# Reading an antibody interface on Hfq: one residue at a time

The target was Hfq, a bacterial RNA chaperone whose subunits assemble into a ring. The sequence used may represent one domain of the protein, and its residues are numbered as they appear here.

Target, Hfq: MVKTKINIQDQYLNNVRREKAQVSVRLVSGVDLEGSLKAFDNFCVVLKSGDTYHLLYKHAIESVRPFTPLKKFEAIYENF

The binder was an antibody Fv, the paired variable domains VH and VL. Each chain is numbered sequentially from its own first residue, not by an antibody numbering scheme.

Starting design, VH and VL: VH: QVQLQESGPGLVAPSQSLSITCTVSGFSVSYKSVNWVRQPPGKGLEWLGMIFVNGDAAYNSALKSRLSISKDNSKSQVFLKMNSLHTDDTARYYCARIEQPGRAYWGQGTTLTVSS VL: DIVLTQSPASLSASVGETVTITCRASGNIDKYLAWYQQKQGKSPQLLVYYASKLEDGVPSRFSGSGSGTQYSLKINSLQPDDFGSYYCQHTYYPPWTFGGGTKLEIK

Structure prediction before any mutation:
């Protein structure tokens, strides 16, 4: 099995976006937001919740949890 | 103050369709998902489904062919529709905001009786 | 679908006793397990979430534990107000199924 360099954060967030998964985002403040991931970079995530696009700084995010399994991410993870 | 309130027909004949409305206040269904749960008399809780903020829904696998959940964000309403009713569908129907992990808010429920 | 097997189905206990209710999941739910109390004729009320975190306003005599597929709710020093039904629910991936319930009767 050939190991590839995997940025787990990028893989996870890309699969959340690509699969159009609905997610729950827990902020370190204790606030929970629900929506879909629209974009991200090294520092930020854009979450659409209702008609509002939230710019969230990654340092304020405790976790991102999809409501459904990320099929492609799980397939990559299982190849390890 | 988060509140959810169910309203429905009360009594429906077998083979007909059910429509129950959940009216919410203190939050927006544009930002939070809503769940439907039922409880037959003297029995346990049964999860029916949920509607996500984008309008997609997930359903109880056994009831999926008969269920439809939709919403109207501007009216703060979530709708449960169930087709081809049986007497076994007699139950108290709840809408609830269930977060993961965390808080849960339930309506008082509305009773549906399916009887000829 | 994850099936939650809750036991016991019914339980009789005296005020002041300690009781434990268990909830076994058919697959890993990663601590996404909630416990509810339901009084006759009332809506369910959240007691515990994320397996072990107490909801605000819930007395500390309630505690939850577990991981993976095995979870428990413990009620220390049972009070008259604690009788009713108890349900576990997972909030892992939908369907968000409930356990079959435990009816707690106080002698």
């Amino acid at each position: 099995m050939v190991k590839t360099k995997i940025n787990i954060q990028d893989q996870y967030l890309n699969n959340v976006r690509r699969e159009k998964a609905q997610v729950s985002v827990r902020l370190v403040s204790g606030v929970d937001l629900e929506g879909s991931l629209k974009a991200f970079d090294n520092f930020c995530v854009v979450l659409k919740s209702g008609d509002t696009y939230h710019l969230l700084y990654k340092h304020a995010i405790e976790s991102v949890r999809p409501f459904t399994p990320l099929k492609k991410f799980e397939a990559i993870y299982e190849n390890f | 103050q988060v509140q959810l309130q169910e309203s429905g027909p009360g009594l429906v004949a077998p083979s007909q369709s059910l429509s129950i409305t959940c009216t919410v206040s203190g939050f927006s269904v544009s930002y939070k998902s809503v769940n439907w749960v039922r409880q037959p008399p003297g029995k346990g809780l049964e999860w029916l489904g949920m509607i996500f903020v984008n309008g997609d829904a997930a359903y109880n696998s056994a009831l999926k062919s008969r269920l439809s959940i939709s919403k109207d964000n501007s009216k703060s309403q979530v709708f449960l529709k169930m087709n081809s009713l049986h007497t076994d569908d007699t139950a108290r129907y709840y809408c609830a905001r269930i977060e993961q992990p965390g808080r849960a808010y339930w309506g008082q429920g509305t009773t549906l009786t399916v009887s000829s | 679908d994850i099936v939650l097997t809750q036991s016991p189905a019914s339980l009789s206990a005296s005020v002041g006793e300690t009781v434990t209710i268990t909830c076994r999941a058919s697959g890993n739910i990663d601590k996404y397990l909630a416990w509810y109390q339901q009084k006759q004729g009332k809506s369910p009320q959240l007691l515990v979430y994320y397996a072990s975190k107490l909801e605000d306003g819930v007395p500390s005599r309630f505690s939850g534990s577990g991981s993976g597929t095995q979870y428990s709710l413990k009620i220390n020093s049972l009070q008259p107000d604690d009788f009713g039904s108890y349900y576990c629910q997972h909030t892992y991936y939908p369907p968000w199924t409930f356990g079959g319930g435990t009816k707690l009767e106080i002698k």

Structures and binding effects alike were computed with a model; nothing here was measured in the laboratory.

In the starting model, the antibody sat across strands and loops of Hfq, with both chains taking part. CDR-H1 of VH ran along one edge. There Y31 lay against target S49 and G50 and hydrogen-bonded to T52, the K32 side chain reached the backbone of D32, and S33 held E34 through both its backbone and its side chain. CDR-H2 supplied a mostly nonpolar surface: M50 and F52 met target F67, while V53 rested against E34.

Two target residues drew contacts from both chains. Hfq R65 was held by VH Q100 and by VL Y32, T91 and Y92. Hfq F67 was covered by VH M50, F52 and Q100 together with VL Y93 and W96. The charges were less tidy, because VH E99 lay near target D32, which is also negative.

Each design below was compared with the baseline, meaning the best design up to that point.

## 1. VH P101D

The VH P101D mutant should bind the target more avidly than the starting design, by the model's prediction. It became the new baseline.

Position 101 is in CDR-H3, near target R26 and D32. The original proline made only marginal contact with either. The aspartate formed a salt bridge with R26, although it also brought a second negative charge close to D32. Nearby, the VH Q100 side chain gained a hydrogen bond to the backbone of R65. The likely reason for the gain is charge: an acidic side chain can attract R26, and proline cannot.

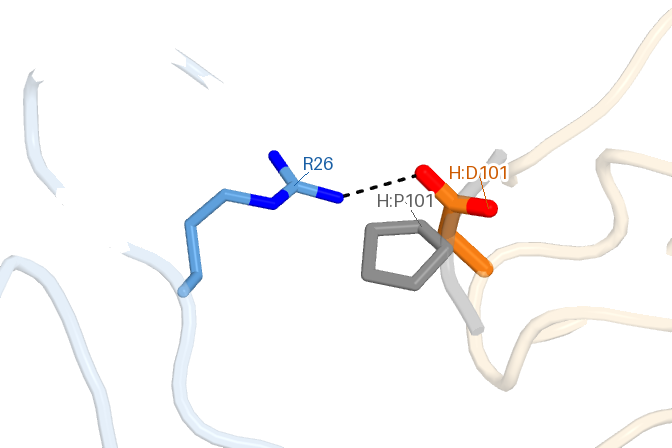
Close-up of VH P101D beside target R26, with the old side chain in gray, the new one in orange and the target's residue in blue. These views use one predicted model apiece and draw its polar contacts as dashes; the text goes by what most predictions agree on, which may be fewer bonds.

## 2. VH V53I

Note: VH V53I is expected to weaken the complex with the target. The baseline kept V53.

This CDR-H2 residue faces target E34. Isoleucine kept that contact and extended it to S49, and VH Y31 also settled against G50. Elsewhere, however, the VH Q100 side chain lost its hydrogen bonds to R65, both to the side chain and to the backbone. A small gain in nonpolar contact may not have repaid those lost polar bonds, which would explain why a larger local footprint came with weaker predicted binding.

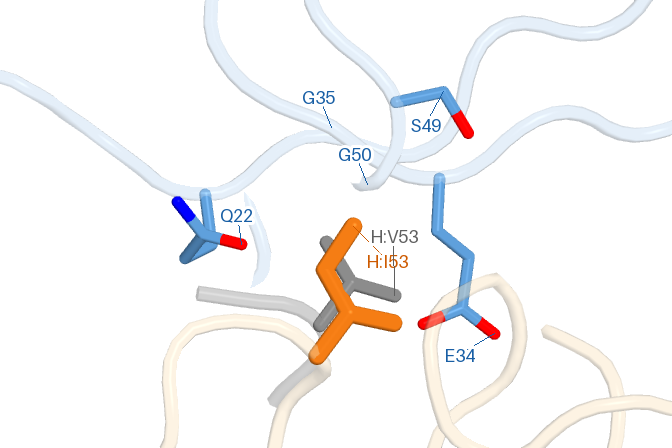
Close-up of VH V53I with target Q22, E34, G35, S49 and G50.

## 3. VH V53I and Q100R with VL Y92D and P94L

Together, VH V53I, VH Q100R, VL Y92D and VL P94L are expected to improve binding. All four swaps entered the baseline.

I53 again touched both E34 and S49. In CDR-H3, R100 kept the contacts with S24, R65 and F67 and added side-chain hydrogen bonds to S24 and to the backbone of P66, though it placed a positive charge near R65. In CDR-L3, D92 replaced a backbone hydrogen bond to R65 with a salt bridge, and VL D30 formed another. L94 paired with F67 backbone to backbone and covered its side chain, where proline had made little contact.

Added negative charge near R65 and nonpolar cover over F67 plausibly helped. The swaps came as a group, so this design cannot divide the credit among them.

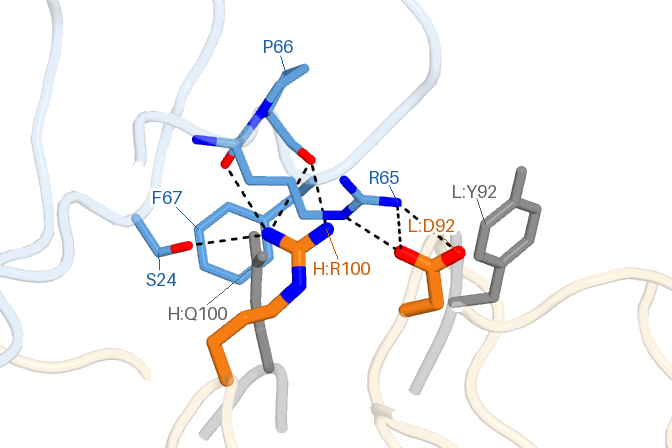
Close-up of VH Q100R and VL Y92D with target S24, R65, P66 and F67.

## 4. VH M50F

Entry type: variant. Change: VH M50F. Verdict: predicted to be destabilizing for binding. Methionine stayed in the baseline.

Position 50 lies in CDR-H2, against target F67. Both side chains made that contact, and no other listed contact changed, so the contacts do not explain the result. One possibility is that the flexible methionine suits the space beside F67 better than a rigid aromatic ring.

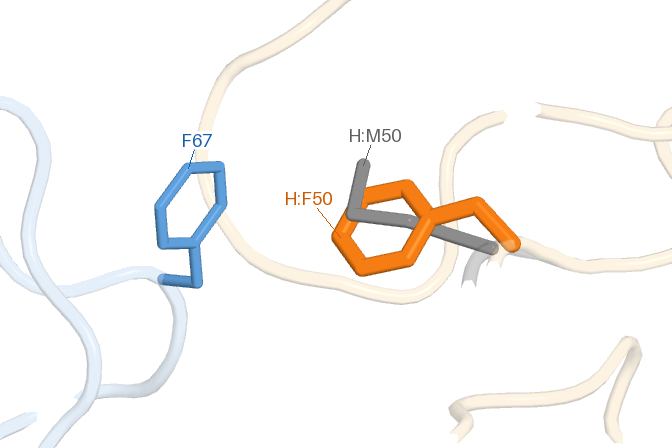
Close-up of VH M50F against target F67.

## 5. VL D30S

The VL D30S mutant should bind the target about as the baseline does, according to the prediction. With no gain to justify the swap, D30 was retained.

D30 is in CDR-L1 and formed a salt bridge with target R65. Serine is uncharged and made only slight contact with the arginine. The loss may have mattered little because VL D92 still supplied a negative charge to the same residue. A salt bridge in a model is therefore not proof that its residue is essential.

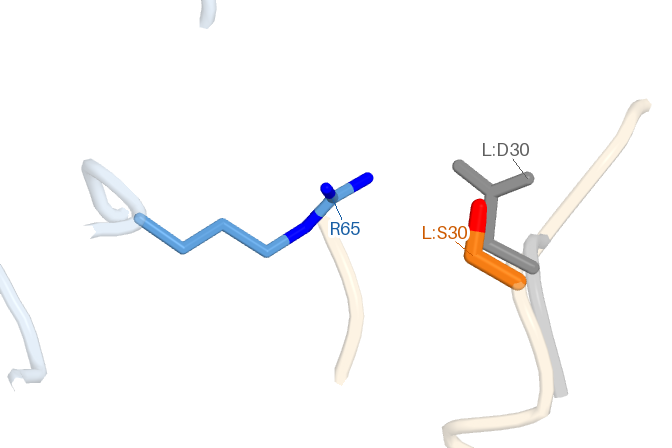
Close-up of VL D30S near target R65.

## 6. VL Y93I

Note: VL Y93I is expected to weaken the complex with the target. The baseline kept its tyrosine.

In CDR-L3, Y93 lay over a short stretch of the target loop, touching P66, T68 and P69. Isoleucine still met T68 and P69 but no longer reached P66. The shorter, non-aromatic side chain probably covered this proline-containing surface less completely.

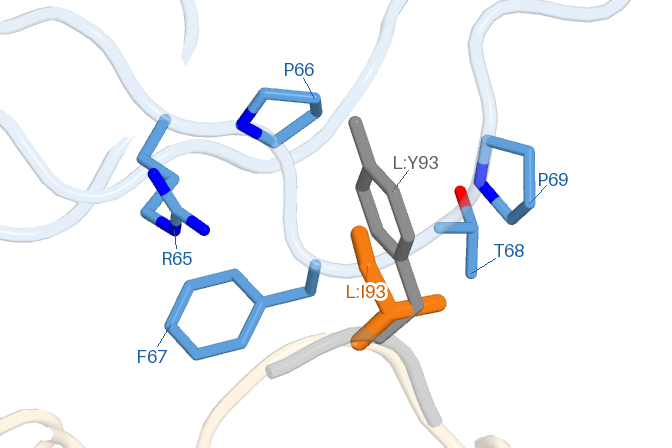
Close-up of VL Y93I with target R65, P66, F67, T68 and P69.

## 7. VH R100L

VH R100L is expected to leave binding about as it is. Arginine remained in the baseline.

This CDR-H3 swap removed the side-chain hydrogen bonds to S24 and to the backbones of R65 and P66. Leucine nevertheless kept the contacts with S24, R65 and F67. VL T91 and D92 gained backbone hydrogen bonds to R65, while VL D30 lost its salt bridge and VH Y31 its bond to T52.

The near balance may reflect two opposing effects: leucine gave up hydrogen bonds, but it also removed a positive charge from beside R65 while still covering F67.

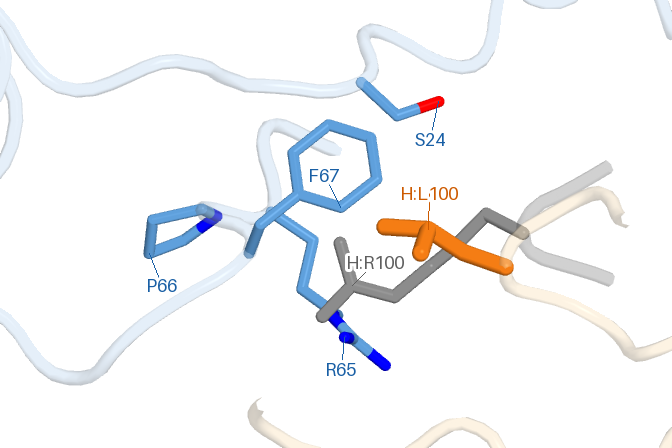
Close-up of VH R100L with target S24, R65, P66 and F67.

## 8. VH I53V and R100P with VL D92Y and L94P

Entry type: variant. Change: VH I53V, VH R100P, VL D92Y and VL L94P. Verdict: predicted to be strongly destabilizing for binding. None of the four was adopted.

V53 lost the contact with S49. P100 kept R65 and F67 but gave up S24 and all of arginine's hydrogen bonds. Y92 exchanged the salt bridge to R65 for a backbone hydrogen bond, the D30 salt bridge also disappeared, and P94 lost both the backbone pairing and most of the contact with F67.

The broad loss of charge pairing at R65 and cover at F67 offers a reasonable explanation. It does not show which swap did the most harm.

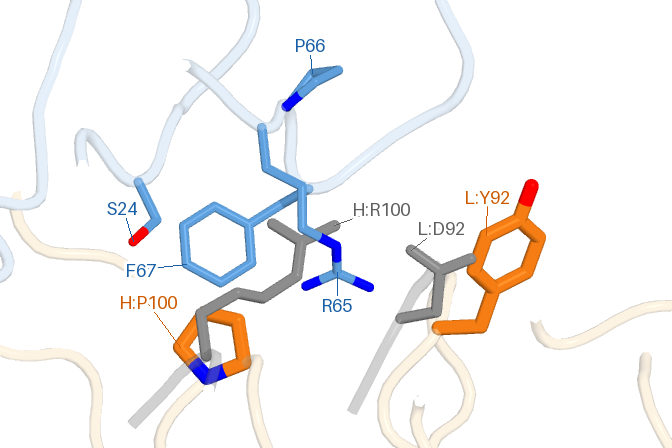
Close-up of VH R100P and VL D92Y with target S24, R65, P66 and F67.

## 9. VH I53K

The VH I53K mutant should bind the target far less avidly than the baseline, by prediction. Isoleucine was kept.

On paper, lysine near target E34 looks attractive. Its side chain did hydrogen-bond to S49 and to the backbone of E34, and it touched G50 as well. Yet no salt bridge to E34 appeared. Around it, VH Y31 lost its contact with S49 and its hydrogen bond to T52, and VH K32 lost its bond to the backbone of D32.

The long, charged side chain probably disturbed its CDR-H1 neighbors more than its own new bonds could repay.

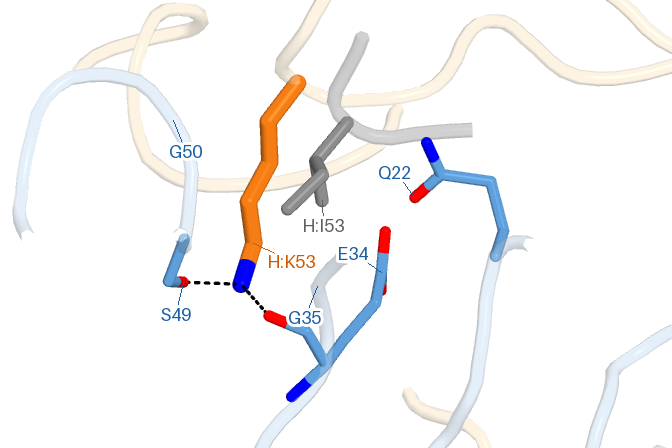
Close-up of VH I53K with target Q22, E34, G35, S49 and G50.

## 10. VL L94G

Note: VL L94G is expected to weaken the complex with the target. L94 stayed in place.

Glycine preserved the backbone-to-backbone hydrogen bond with target F67 but had no side chain to lay against the ring. VH W47 and A58 moved into contact with F67, while VH R100 lost its contact there. Since the backbone pairing survived, the missing nonpolar side chain is the likelier cause of the decline.

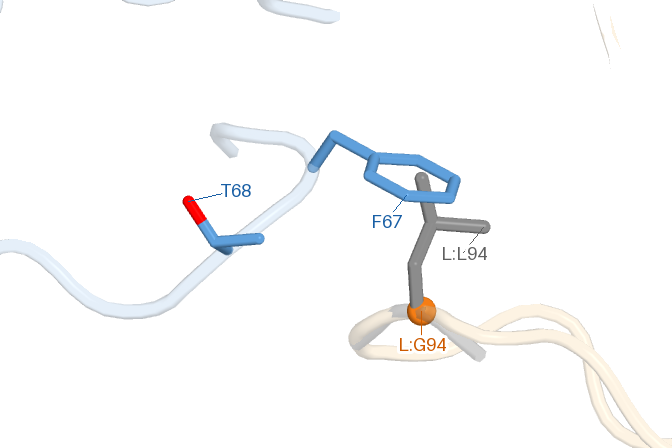
Close-up of VL L94G with target F67 and T68.

## 11. VL D92P

VL D92P is expected to weaken binding. The aspartate was retained.

D92 had formed a salt bridge with target R65. Proline carries no charge and only brushed R65 and P66, and the salt bridge from VL D30 vanished too. Loss of negative charge beside R65 is the simplest explanation. Because D30S alone had made little predicted difference, the change at position 92 itself probably mattered more than the accompanying loss at D30.

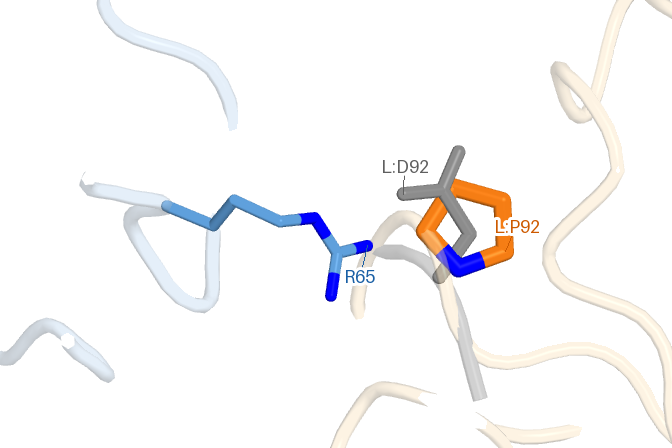
Close-up of VL D92P near target R65.

## 12. VL W96Y

Entry type: variant. Change: VL W96Y. Verdict: predicted to be stabilizing for binding. Y96 joined the baseline.

The result runs against a simple count of local contacts. In CDR-L3, W96 had lain against target F67, whereas the smaller tyrosine made only marginal contact. The VL D30 salt bridge to R65 was also lost. In return, the backbones of VH R100 and VL T91 each gained a hydrogen bond to R65.

The smaller ring may have let the surrounding loops settle closer to R65, but the contacts explain the gain only in part.

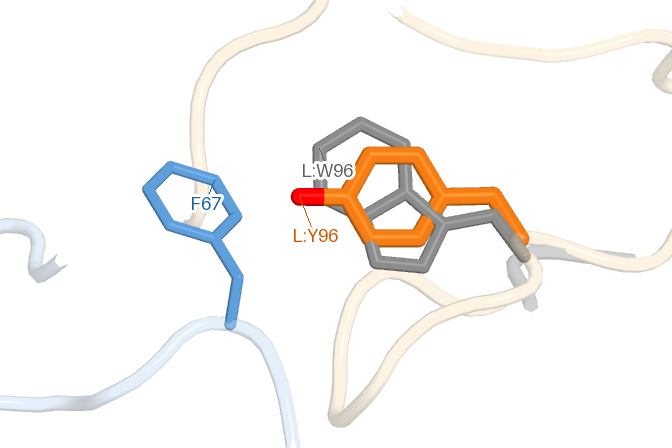
Close-up of VL W96Y near target F67.

## 13. VH I53V

The VH I53V mutant should bind the target about as the baseline does, by prediction. The baseline kept I53.

Valine still touched E34 but lost S49. VH Y31 lost its contact with G50, while VH S30 gained a backbone-to-backbone hydrogen bond to that same residue. Valine and isoleucine are both compact, branched and nonpolar, so near equivalence is plausible here. The earlier penalty for V53I arose in a different setting, with glutamine at VH 100.

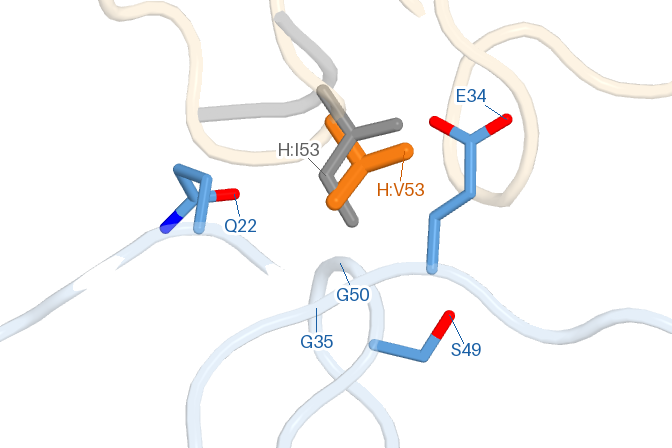
Close-up of VH I53V with target Q22, E34, G35, S49 and G50.

## 14. VH D101S

Note: VH D101S is expected to weaken the complex with the target. D101 was kept.

Serine is polar but uncharged. It lost the salt bridge to R26 and made little contact with either R26 or D32. VH R100 also lost its backbone hydrogen bond to R65 and its contact with F67, although VL D30 regained a salt bridge to R65. The outcome fits the view that position 101 benefits from a negative charge facing R26, even with D32 nearby.

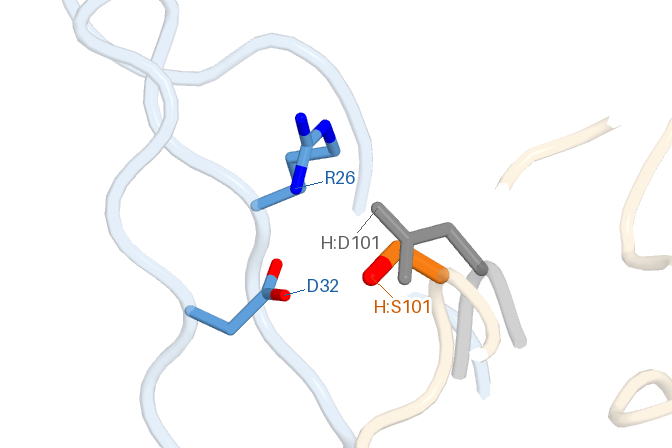
Close-up of VH D101S with target R26 and D32.

## 15. VH R100F

VH R100F is expected to weaken binding. The baseline retained arginine.

Phenylalanine still touched S24 and R65, but it gave up arginine's hydrogen bonds and its contact with F67, meeting R26 and D32 instead. Leucine had also lacked the side-chain hydrogen bonds, yet it had stayed against F67 with little predicted cost. The bulkier ring may therefore have fitted this place poorly.

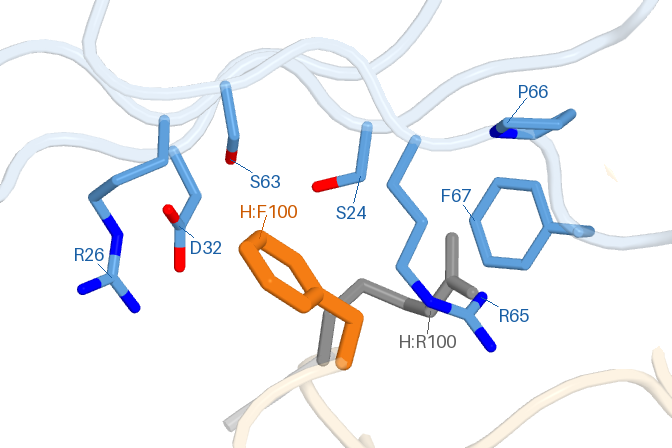
Close-up of VH R100F with target S24, R26, D32, S63, R65, P66 and F67.

## 16. VH S33R

Entry type: variant. Change: VH S33R. Verdict: predicted to be strongly destabilizing for binding. Serine stayed.

S33, in CDR-H1, held target E34 through backbone and side-chain hydrogen bonds. Arginine replaced them with a salt bridge to E34 and added contact with F67. But VH K32 lost its hydrogen bond to the backbone of D32, and VH M50 lost its contact with F67. The much larger side chain probably displaced its neighbors, so a favorable pairing of charges did not rescue the design.

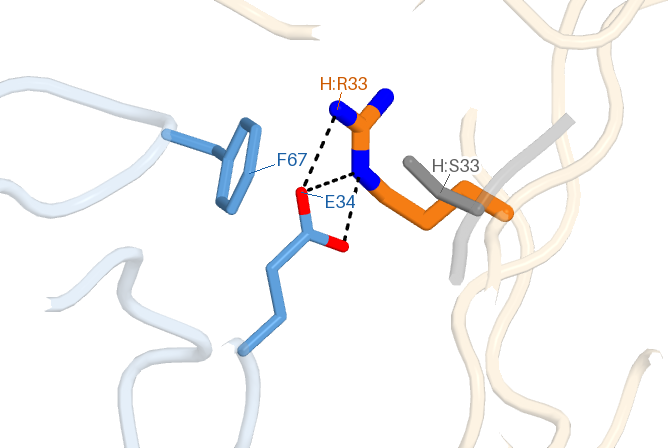
Close-up of VH S33R with target E34 and F67.

## 17. VH R100W

The VH R100W mutant should bind the target far less avidly than the baseline, by prediction. Arginine was kept again.

Tryptophan touched S24, R26, S63 and R65, but lost F67 and every hydrogen bond arginine had made. VH Y31 also lost its contact with G50. As with phenylalanine, a large aromatic group appears to be a poor match for this position, and here the predicted penalty was severe.

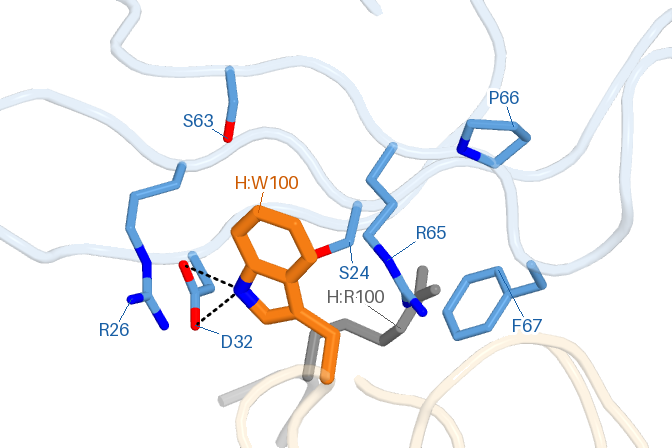
Close-up of VH R100W with target S24, R26, D32, S63, R65, P66 and F67.

## 18. VH S33T

Note: VH S33T is expected to weaken the complex with the target. The baseline kept serine.

Threonine retained the backbone hydrogen bond to target E34 but lost the one made by the side chain. It has the same kind of hydroxyl group as serine, plus an extra methyl group. That small increase in bulk may have kept the hydroxyl from making its former contact.

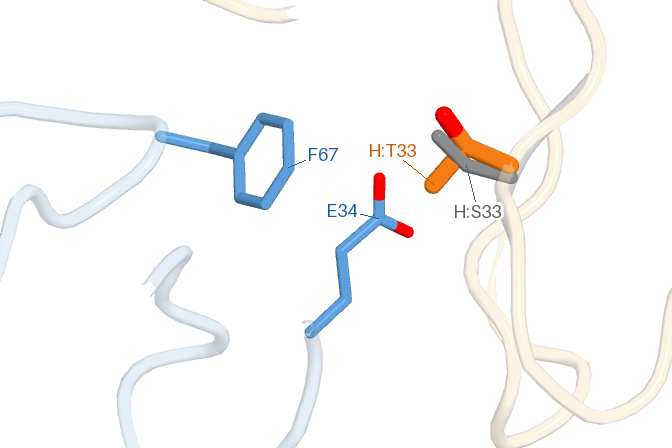
Close-up of VH S33T with target E34 and F67.

## The resulting design

The best design overall was the baseline set by VL W96Y. It carried VH V53I, Q100R and P101D with VL Y92D, P94L and W96Y, and its predicted binding was far better than that of the starting design.

Final design, VH and VL: VH: QVQLQESGPGLVAPSQSLSITCTVSGFSVSYKSVNWVRQPPGKGLEWLGMIFINGDAAYNSALKSRLSISKDNSKSQVFLKMNSLHTDDTARYYCARIERDGRAYWGQGTTLTVSS VL: DIVLTQSPASLSASVGETVTITCRASGNIDKYLAWYQQKQGKSPQLLVYYASKLEDGVPSRFSGSGSGTQYSLKINSLQPDDFGSYYCQHTDYLPYTFGGGTKLEIK

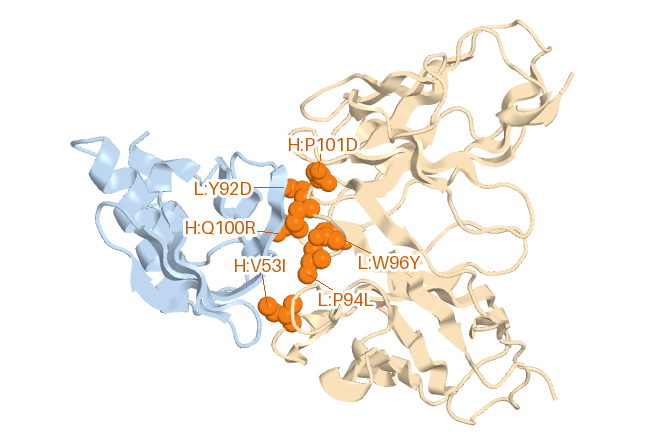
The whole final complex, with the target in pale blue, the binder in pale orange and the side chains that differ from the starting design shown as orange spheres.

## What this target wants from a binder

The predictions favor a binder that answers two features of Hfq together: the positive charges of R26 and R65, and the exposed ring of F67. At VH 101, aspartate facing R26 was favored over both proline and serine. At VL 92, aspartate facing R65 was favored over proline; its advantage over tyrosine was seen only among grouped swaps and remains unproven. VL D30 appeared dispensable when D92 was present.

Around F67, the predictions favor methionine over phenylalanine at VH 50 and leucine over glycine at VL 94. Leucine's advantage over proline was likewise tested only in groups. Tyrosine suited VL 93 better than isoleucine, and it suited VL 96 better than tryptophan even though it touched F67 less. More contact was not always better.

Near E34, small side chains were favored. VH 33 wanted serine, since even threonine carried a predicted cost and arginine a large one. VH 53 suited a compact nonpolar residue: valine and isoleucine were nearly equal in the later setting, while lysine was strongly disfavored. At VH 100, arginine and leucine were about equal, but phenylalanine and tryptophan were not tolerated well. Proline there was tried only within a poor combination.

The main thing to avoid is adding bulk or charge for the sake of one attractive contact. Lysine at VH 53 and arginine at VH 33 both gained polar contacts near E34, yet neighboring contacts were lost and predicted binding fell sharply. VH Y31, K32 and F52 and VL Y32 and T91 also contribute to the modelled interface, but none was varied, so their importance is inferred from contacts alone.